Side-chain replacements in a minibinder for an actinomycete carrier domain-containing protein

The target was a carrier domain-containing protein from Actinomycetes.

Target sequence: MTTTTPLVEQLRALPRPERRSRVEELARTEFRTALLMSEDEDVPLDQNYFDLGLTSLRVTEIKQRLEAQLGCAIDTAVLFAVPTLGRLVEYLQNEILPKLTGEATAAQPKAASTVPAGRKALVTDLLNDLYKD

Starting binder sequence: NSDDSDDENEGLFEILQALFPIARFLLKNGKKLSSSKKKKIRKILKKLKKRLDSLADDDSSPDLKKIAYQFIQELEELIKSQ

Every structure and every effect on binding described here was predicted by computation, and none was measured.

The first round put lysine in place of the binder's Arg24 and glutamine in place of its Phe71. The pair was predicted to be very harmful, and the variant could not be placed reliably on the target. Arg24, in the binder's first helix, had touched the target's Gln64 and formed a salt bridge with Glu67. Phe71, in the third helix, had rested against the target's Ser56 and Phe80. Lysine preserves a positive charge, whereas glutamine exchanges an aromatic ring for a polar amide, so position 71 seemed the likelier source of trouble. The starting sequence remained the working design.

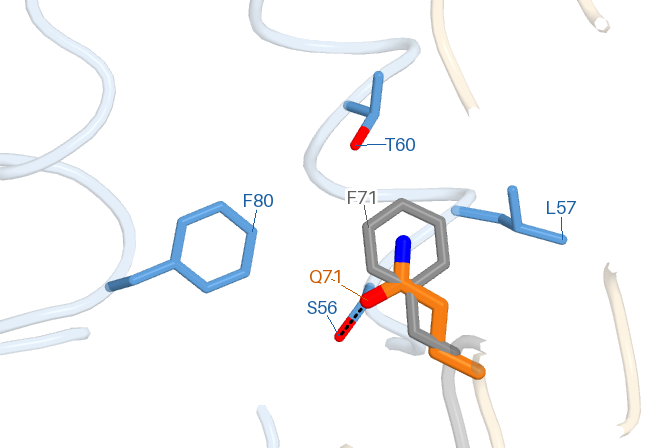
Glutamine in place of Phe71, near the target's Ser56, Leu57, Thr60 and Phe80, with the old side chain gray, the new one orange and target residues blue. These views use one predicted model apiece and draw its polar contacts as dashes; the text goes by what most predictions agree on, which may be fewer bonds.

With histidine in place of Ala23 and leucine in place of Lys40, predicted binding was greatly reduced, and no dependable complex emerged. Ala23 had lain against the target's Thr60, where a ring might not fit in the space of a methyl group. Lys40, in the second helix, had paired with the target's Asp133, an attraction that leucine cannot supply. Either replacement could have been responsible, and neither was kept.

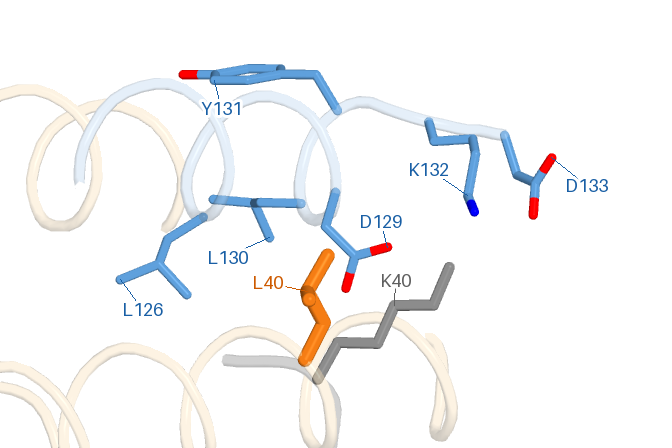
Leucine in place of Lys40, overlaid on the earlier design's pose near the target's Asp129, Leu130 and Asp133.

Next came tyrosine in place of Phe71 and arginine in place of Glu74. Together they were predicted to be severely harmful, leaving the binder's position uncertain. Glu74 had touched the target's Thr55, Ser56 and Leu57 and hydrogen-bonded to the backbone of the latter two, at the start of a helix. Exposed backbone NH groups at such a site generally suit a carboxylate and disfavor a positive charge. Tyrosine's hydroxyl might also have crowded the contact with the target's Phe80.

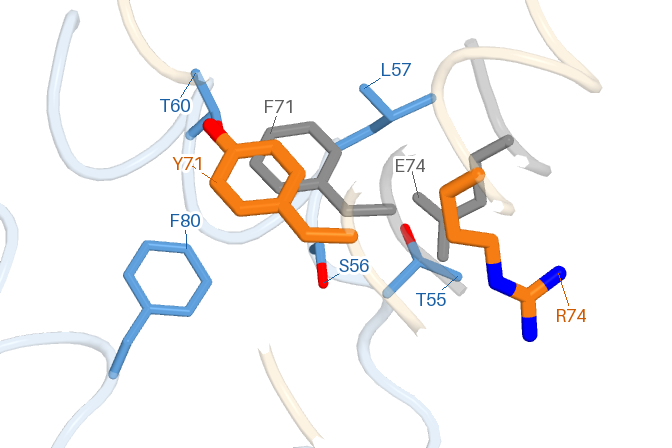
Tyrosine in place of Phe71 and arginine in place of Glu74, with the target's Thr55, Ser56, Leu57, Thr60 and Phe80.

Methionine in place of Gln17, together with aspartate in place of Leu78, reduced predicted binding. Methionine still touched the target's Thr76, as glutamine had. Aspartate, however, lost leucine's contact with the target's Leu57, and the binder's Glu74 stopped lying against that side chain too. A short, charged residue is a poor partner for leucine, so lost nonpolar cover was a plausible explanation.

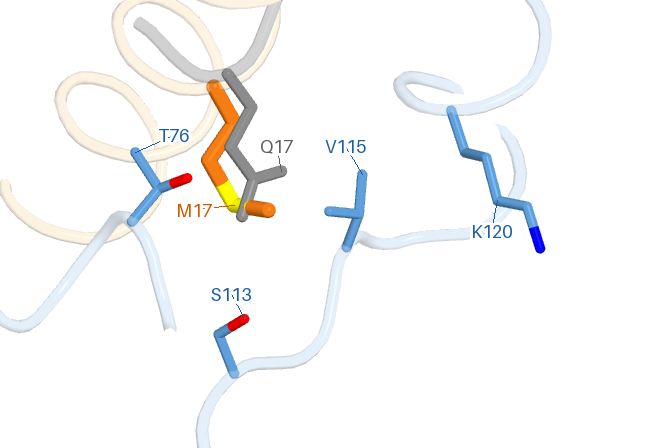
Methionine in place of Gln17, with the target's Thr76, Ser113, Val115 and Lys120.

The fifth round combined valine in place of Arg51 with histidine in place of Phe71. Predicted binding was sharply reduced, with no trustworthy arrangement of the two chains. Arg51 had reached from the second helix to the target's Leu122, a distance valine might not span. Histidine retained a ring at position 71, but a smaller, more polar one, presumably less suited to the target's Phe80.

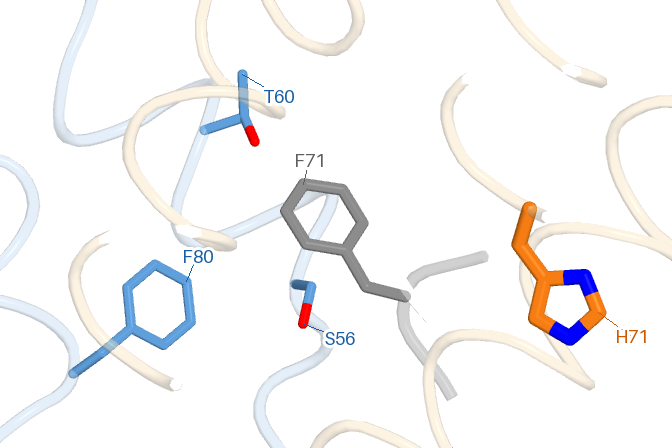
Histidine in place of Phe71, overlaid on the earlier design's pose beside the target's Ser56, Thr60 and Phe80.

Phenylalanine in place of Leu16 and valine in place of Phe71 were predicted to be very harmful, and the complex again could not be modelled with confidence. Both original residues had touched the target's Phe80. The replacements remained nonpolar but added bulk on one side of that ring and removed it from the other, suggesting that shape mattered as well as hydrophobicity. Every variant lacking Phe71 had fared badly, although each also carried another replacement.

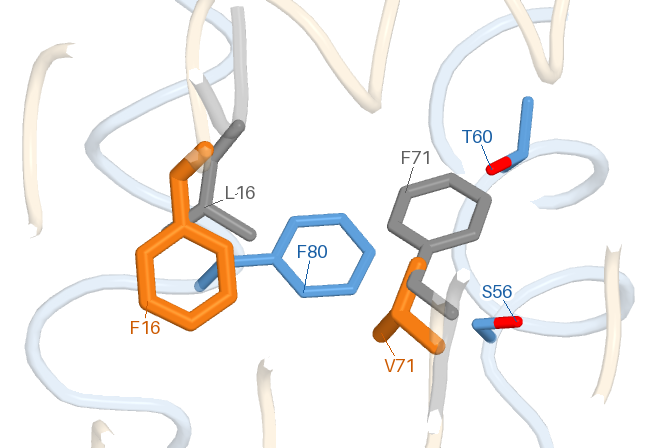
Valine in place of Phe71 and phenylalanine in place of Leu16, with the target's Ser56, Thr60 and Phe80.

When tyrosine was put in place of Ile41 and valine in place of Leu78, predicted binding was reduced. Tyrosine kept the contact with the target's Leu130, but the binder's Phe25 lost its hold on Leu130 and Tyr131, perhaps displaced by the new ring. Valine only grazed the target's Leu57. Like aspartate before it, it may have been too short to substitute for Leu78.

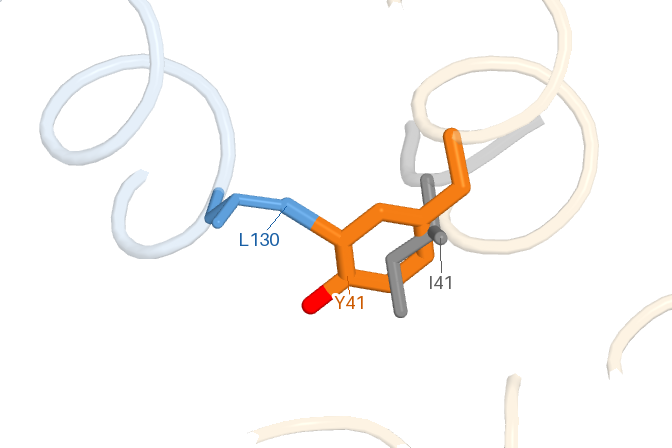
Tyrosine in place of Ile41, beside the target's Leu130.

The eighth round put aspartate in place of Glu14 and lysine in place of Glu74. This was predicted to be highly harmful, and no convincing bound structure resulted. Glu14 had touched the target's Arg119, and aspartate offered the same charge with less reach. Lysine, like arginine earlier, could not accept hydrogen bonds from the target's Ser56 and Leu57 backbone. The shared result suggested that a positive charge was unwelcome at position 74.

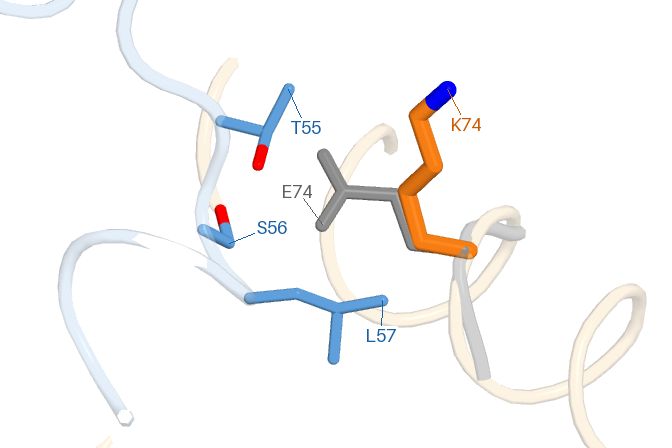
Lysine in place of Glu74, with the target's Thr55, Ser56 and Leu57.

Glutamate in place of Arg24, paired with lysine in place of Ile44, improved predicted binding. Position 24 still touched the target's Gln64, but its salt bridge switched from Glu67 to Lys63, leaving the like-charged Glu67 close by. Lys44 preserved isoleucine's contact with the target's Leu126 and added a salt bridge to Asp129. Lysine can serve such a mixed surface because its hydrocarbon stem ends in a charge. The binder's Phe13 lost contact with the target's Ala77, but the new charge pairs may have outweighed that loss. Both replacements entered the working design.

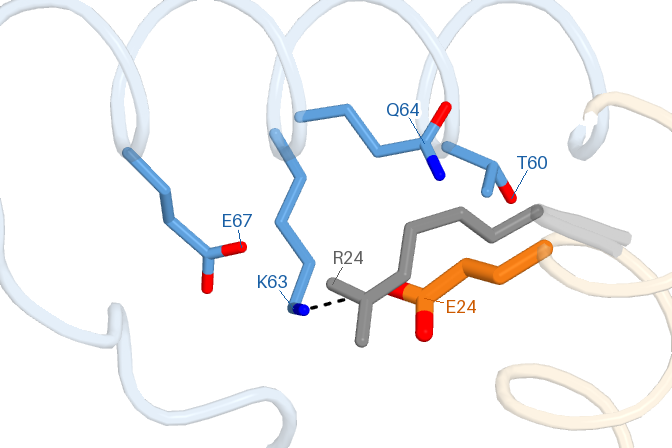
Glutamate in place of Arg24, with the target's Thr60, Lys63, Gln64 and Glu67.

The tenth round put leucine in place of Phe13 and threonine in place of Phe20, and the combination was predicted to be helpful. Leu13 touched the target's Phe80 and Ala81, as phenylalanine had in the working design. Thr20 kept the target's Lys63 and Thr76 but gave up Val59, Thr60 and Phe80. These contacts did not explain the gain, though smaller side chains might have let the first helix settle more comfortably. Both replacements were carried forward.

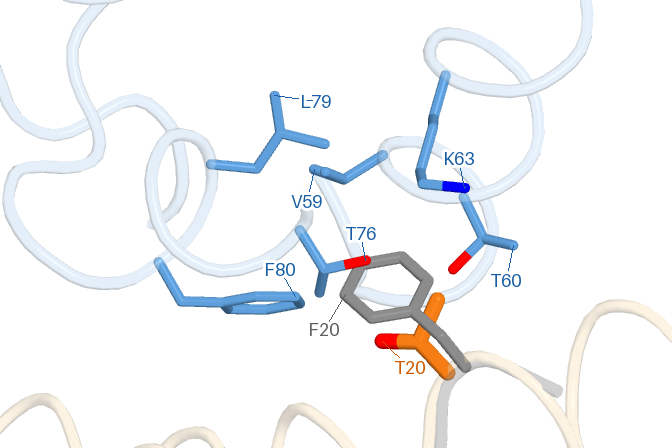
Threonine in place of Phe20, with the target's Val59, Thr60, Lys63, Thr76 and Phe80.

Asparagine in place of Lys40 and serine in place of Ile67 were predicted to be harmful. Lys40 had by then been paired with the target's Asp129 and Asp133, whereas neutral asparagine only brushed Asp129. Ile67 had lain against the target's Phe50 and Phe80, which serine scarcely reached. The binder's Leu75 gained contact with the target's Leu57, while Lys44 lost Leu130. Both electrostatic and nonpolar contacts had weakened, and their effects could not be separated.

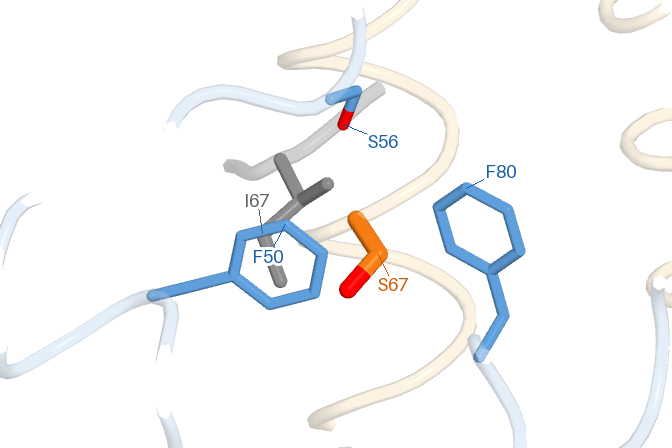
Serine in place of Ile67, with the target's Phe50, Ser56 and Phe80.

With leucine in place of Pro21 and aspartate in place of Ile67, predicted binding was essentially unchanged. Leu21 kept proline's contacts with the target's Val123 and Leu127 and added Leu126, while Asp67 retained Phe50 but lost Phe80. Elsewhere, the binder's Gln17 reached the target's Val123, Lys37 hydrogen-bonded to the backbone of Lys132, and Lys44 lost Leu130. A gain at position 21 might have offset a loss at 67. The working design stayed as it was.

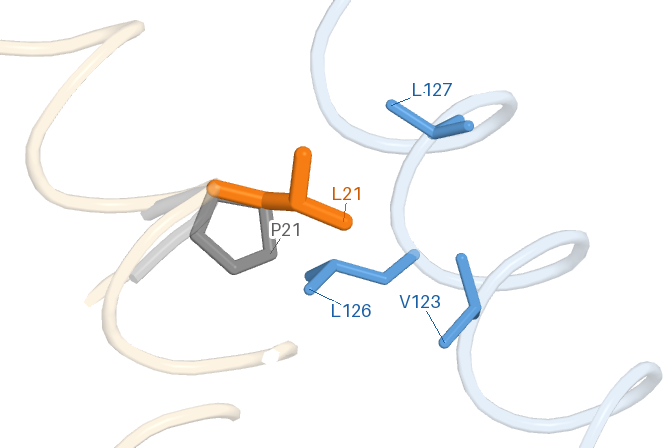
Leucine in place of Pro21, with the target's Val123, Leu126 and Leu127.

Glutamate in place of Lys40 and aspartate in place of Glu74 were predicted to be harmless, though they offered no advantage and were not kept. Glu40 gave up the salt bridges and set a negative charge near the target's Asp129. Asp74 touched the target's Leu57 but lost Thr55 and the backbone hydrogen bonds. The contacts did not account for this tolerance. It suggested that Lys40 was dispensable, and that charge at position 74 might matter more than exact hydrogen bonding.

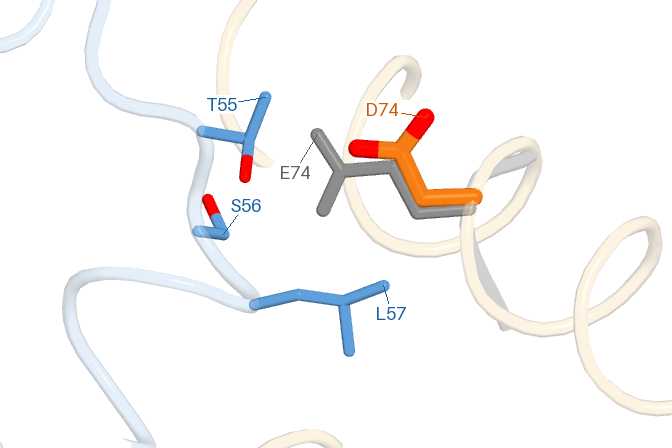
Aspartate in place of Glu74, with the target's Thr55, Ser56 and Leu57.

The next round put methionine in place of Leu16 and lysine in place of Ile67, and predicted binding was reduced. Methionine maintained contact with the target's Phe80, but Lys67 touched only Phe50. The binder's Phe71 also lost Phe80, and its Ile22 lost the target's Leu126. Poorer enclosure of Phe80 was a possible cause, although the aspartate variant had shown that losing the contact from position 67 could be tolerated in another combination.

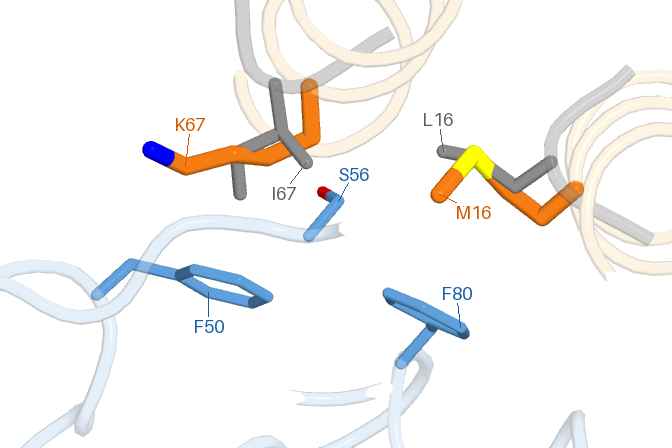
Lysine in place of Ile67 and methionine in place of Leu16, with the target's Phe50, Ser56 and Phe80.

Leucine in place of Ala18 and valine in place of Pro21 were predicted to be helpful. Alanine had hardly reached the target's Val123 and Leu126, whereas leucine lay against both and against Leu122. Val21 kept the target's Leu127 and exchanged Val123 for Leu126. As in the Leu21 variant, the binder's Gln17 gained the target's Val123, and Lys37 bonded to the Lys132 backbone. Fuller coverage of this nonpolar helix face probably contributed, and removing proline may have steadied the binder's own helix. Both replacements joined the working design.

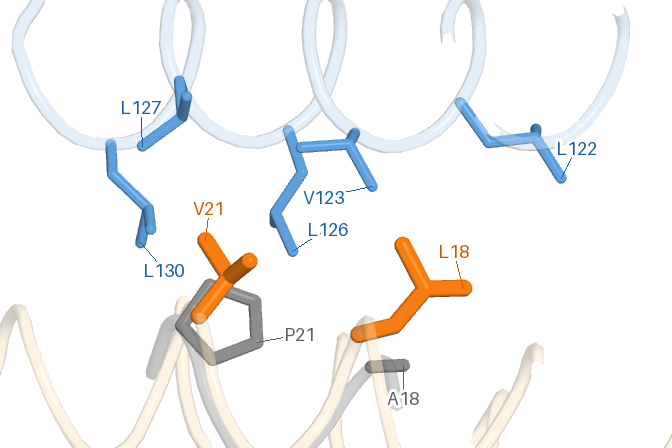
Valine in place of Pro21 and leucine in place of Ala18, with the target's Leu122, Val123, Leu126 and Leu127.

Asparagine in place of Ser2 and glutamate in place of Gln17 left predicted binding about unchanged. Position 2, in a loop, made no lasting target contact in either form. Glu17 still touched the target's Thr76, Arg119 and Val123, but traded the hydrogen bond to Thr76 for a salt bridge with Arg119, to which the backbone of the binder's Glu10 also bonded. The exchange appeared roughly even, and neither replacement was retained.

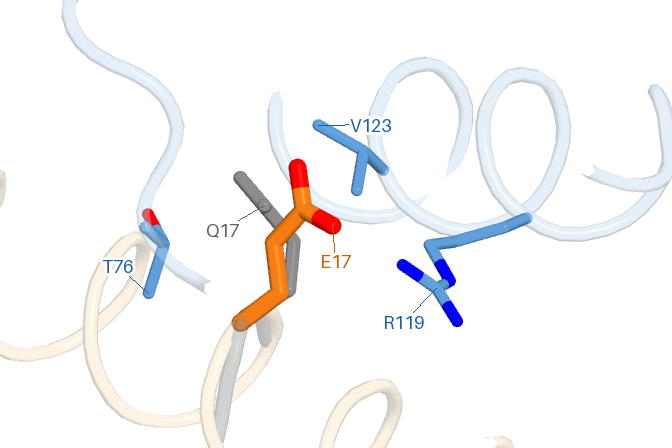
Glutamate in place of Gln17, with the target's Thr76, Arg119 and Val123.

The best design overall therefore carried Leu13, Leu18, Thr20, Val21, Glu24 and Lys44. Its predicted binding was greatly improved over the start, and its interface was modelled with confidence.

Final binder sequence: NSDDSDDENEGLLEILQLLTVIAEFLLKNGKKLSSSKKKKIRKKLKKLKKRLDSLADDDSSPDLKKIAYQFIQELEELIKSQ

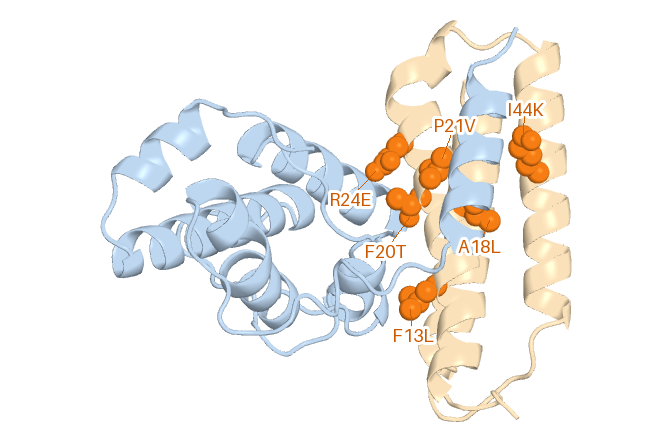
The final complex, with the target pale blue, the binder pale orange and the side chains that differ from the start shown as orange spheres.

The predictions favored nonpolar binder side chains on two target surfaces. Leu16, Ile67 and especially Phe71 surrounded the target's Phe80, with Leu78 covering the nearby Leu57. Leu18, Val21, Ile22, Phe25 and Ile41 covered the target helix running from Leu122 to Tyr131. Around these surfaces, the favored binder had an acidic residue at 74 facing the target's Ser56 and Leu57 backbone, Glu24 opposite Lys63, and Lys44 beside Asp129. Modest side chains sufficed at binder positions 13 and 20, while 17 and 40 tolerated changes of charge.

Because replacements were always tested in pairs, the cautions remained inferences. The predictions argued against replacing the binder's Phe71, putting a positive charge at 74, shortening Leu78, or adding rings at 23 or 41, and they gave no reason to make position 67 polar.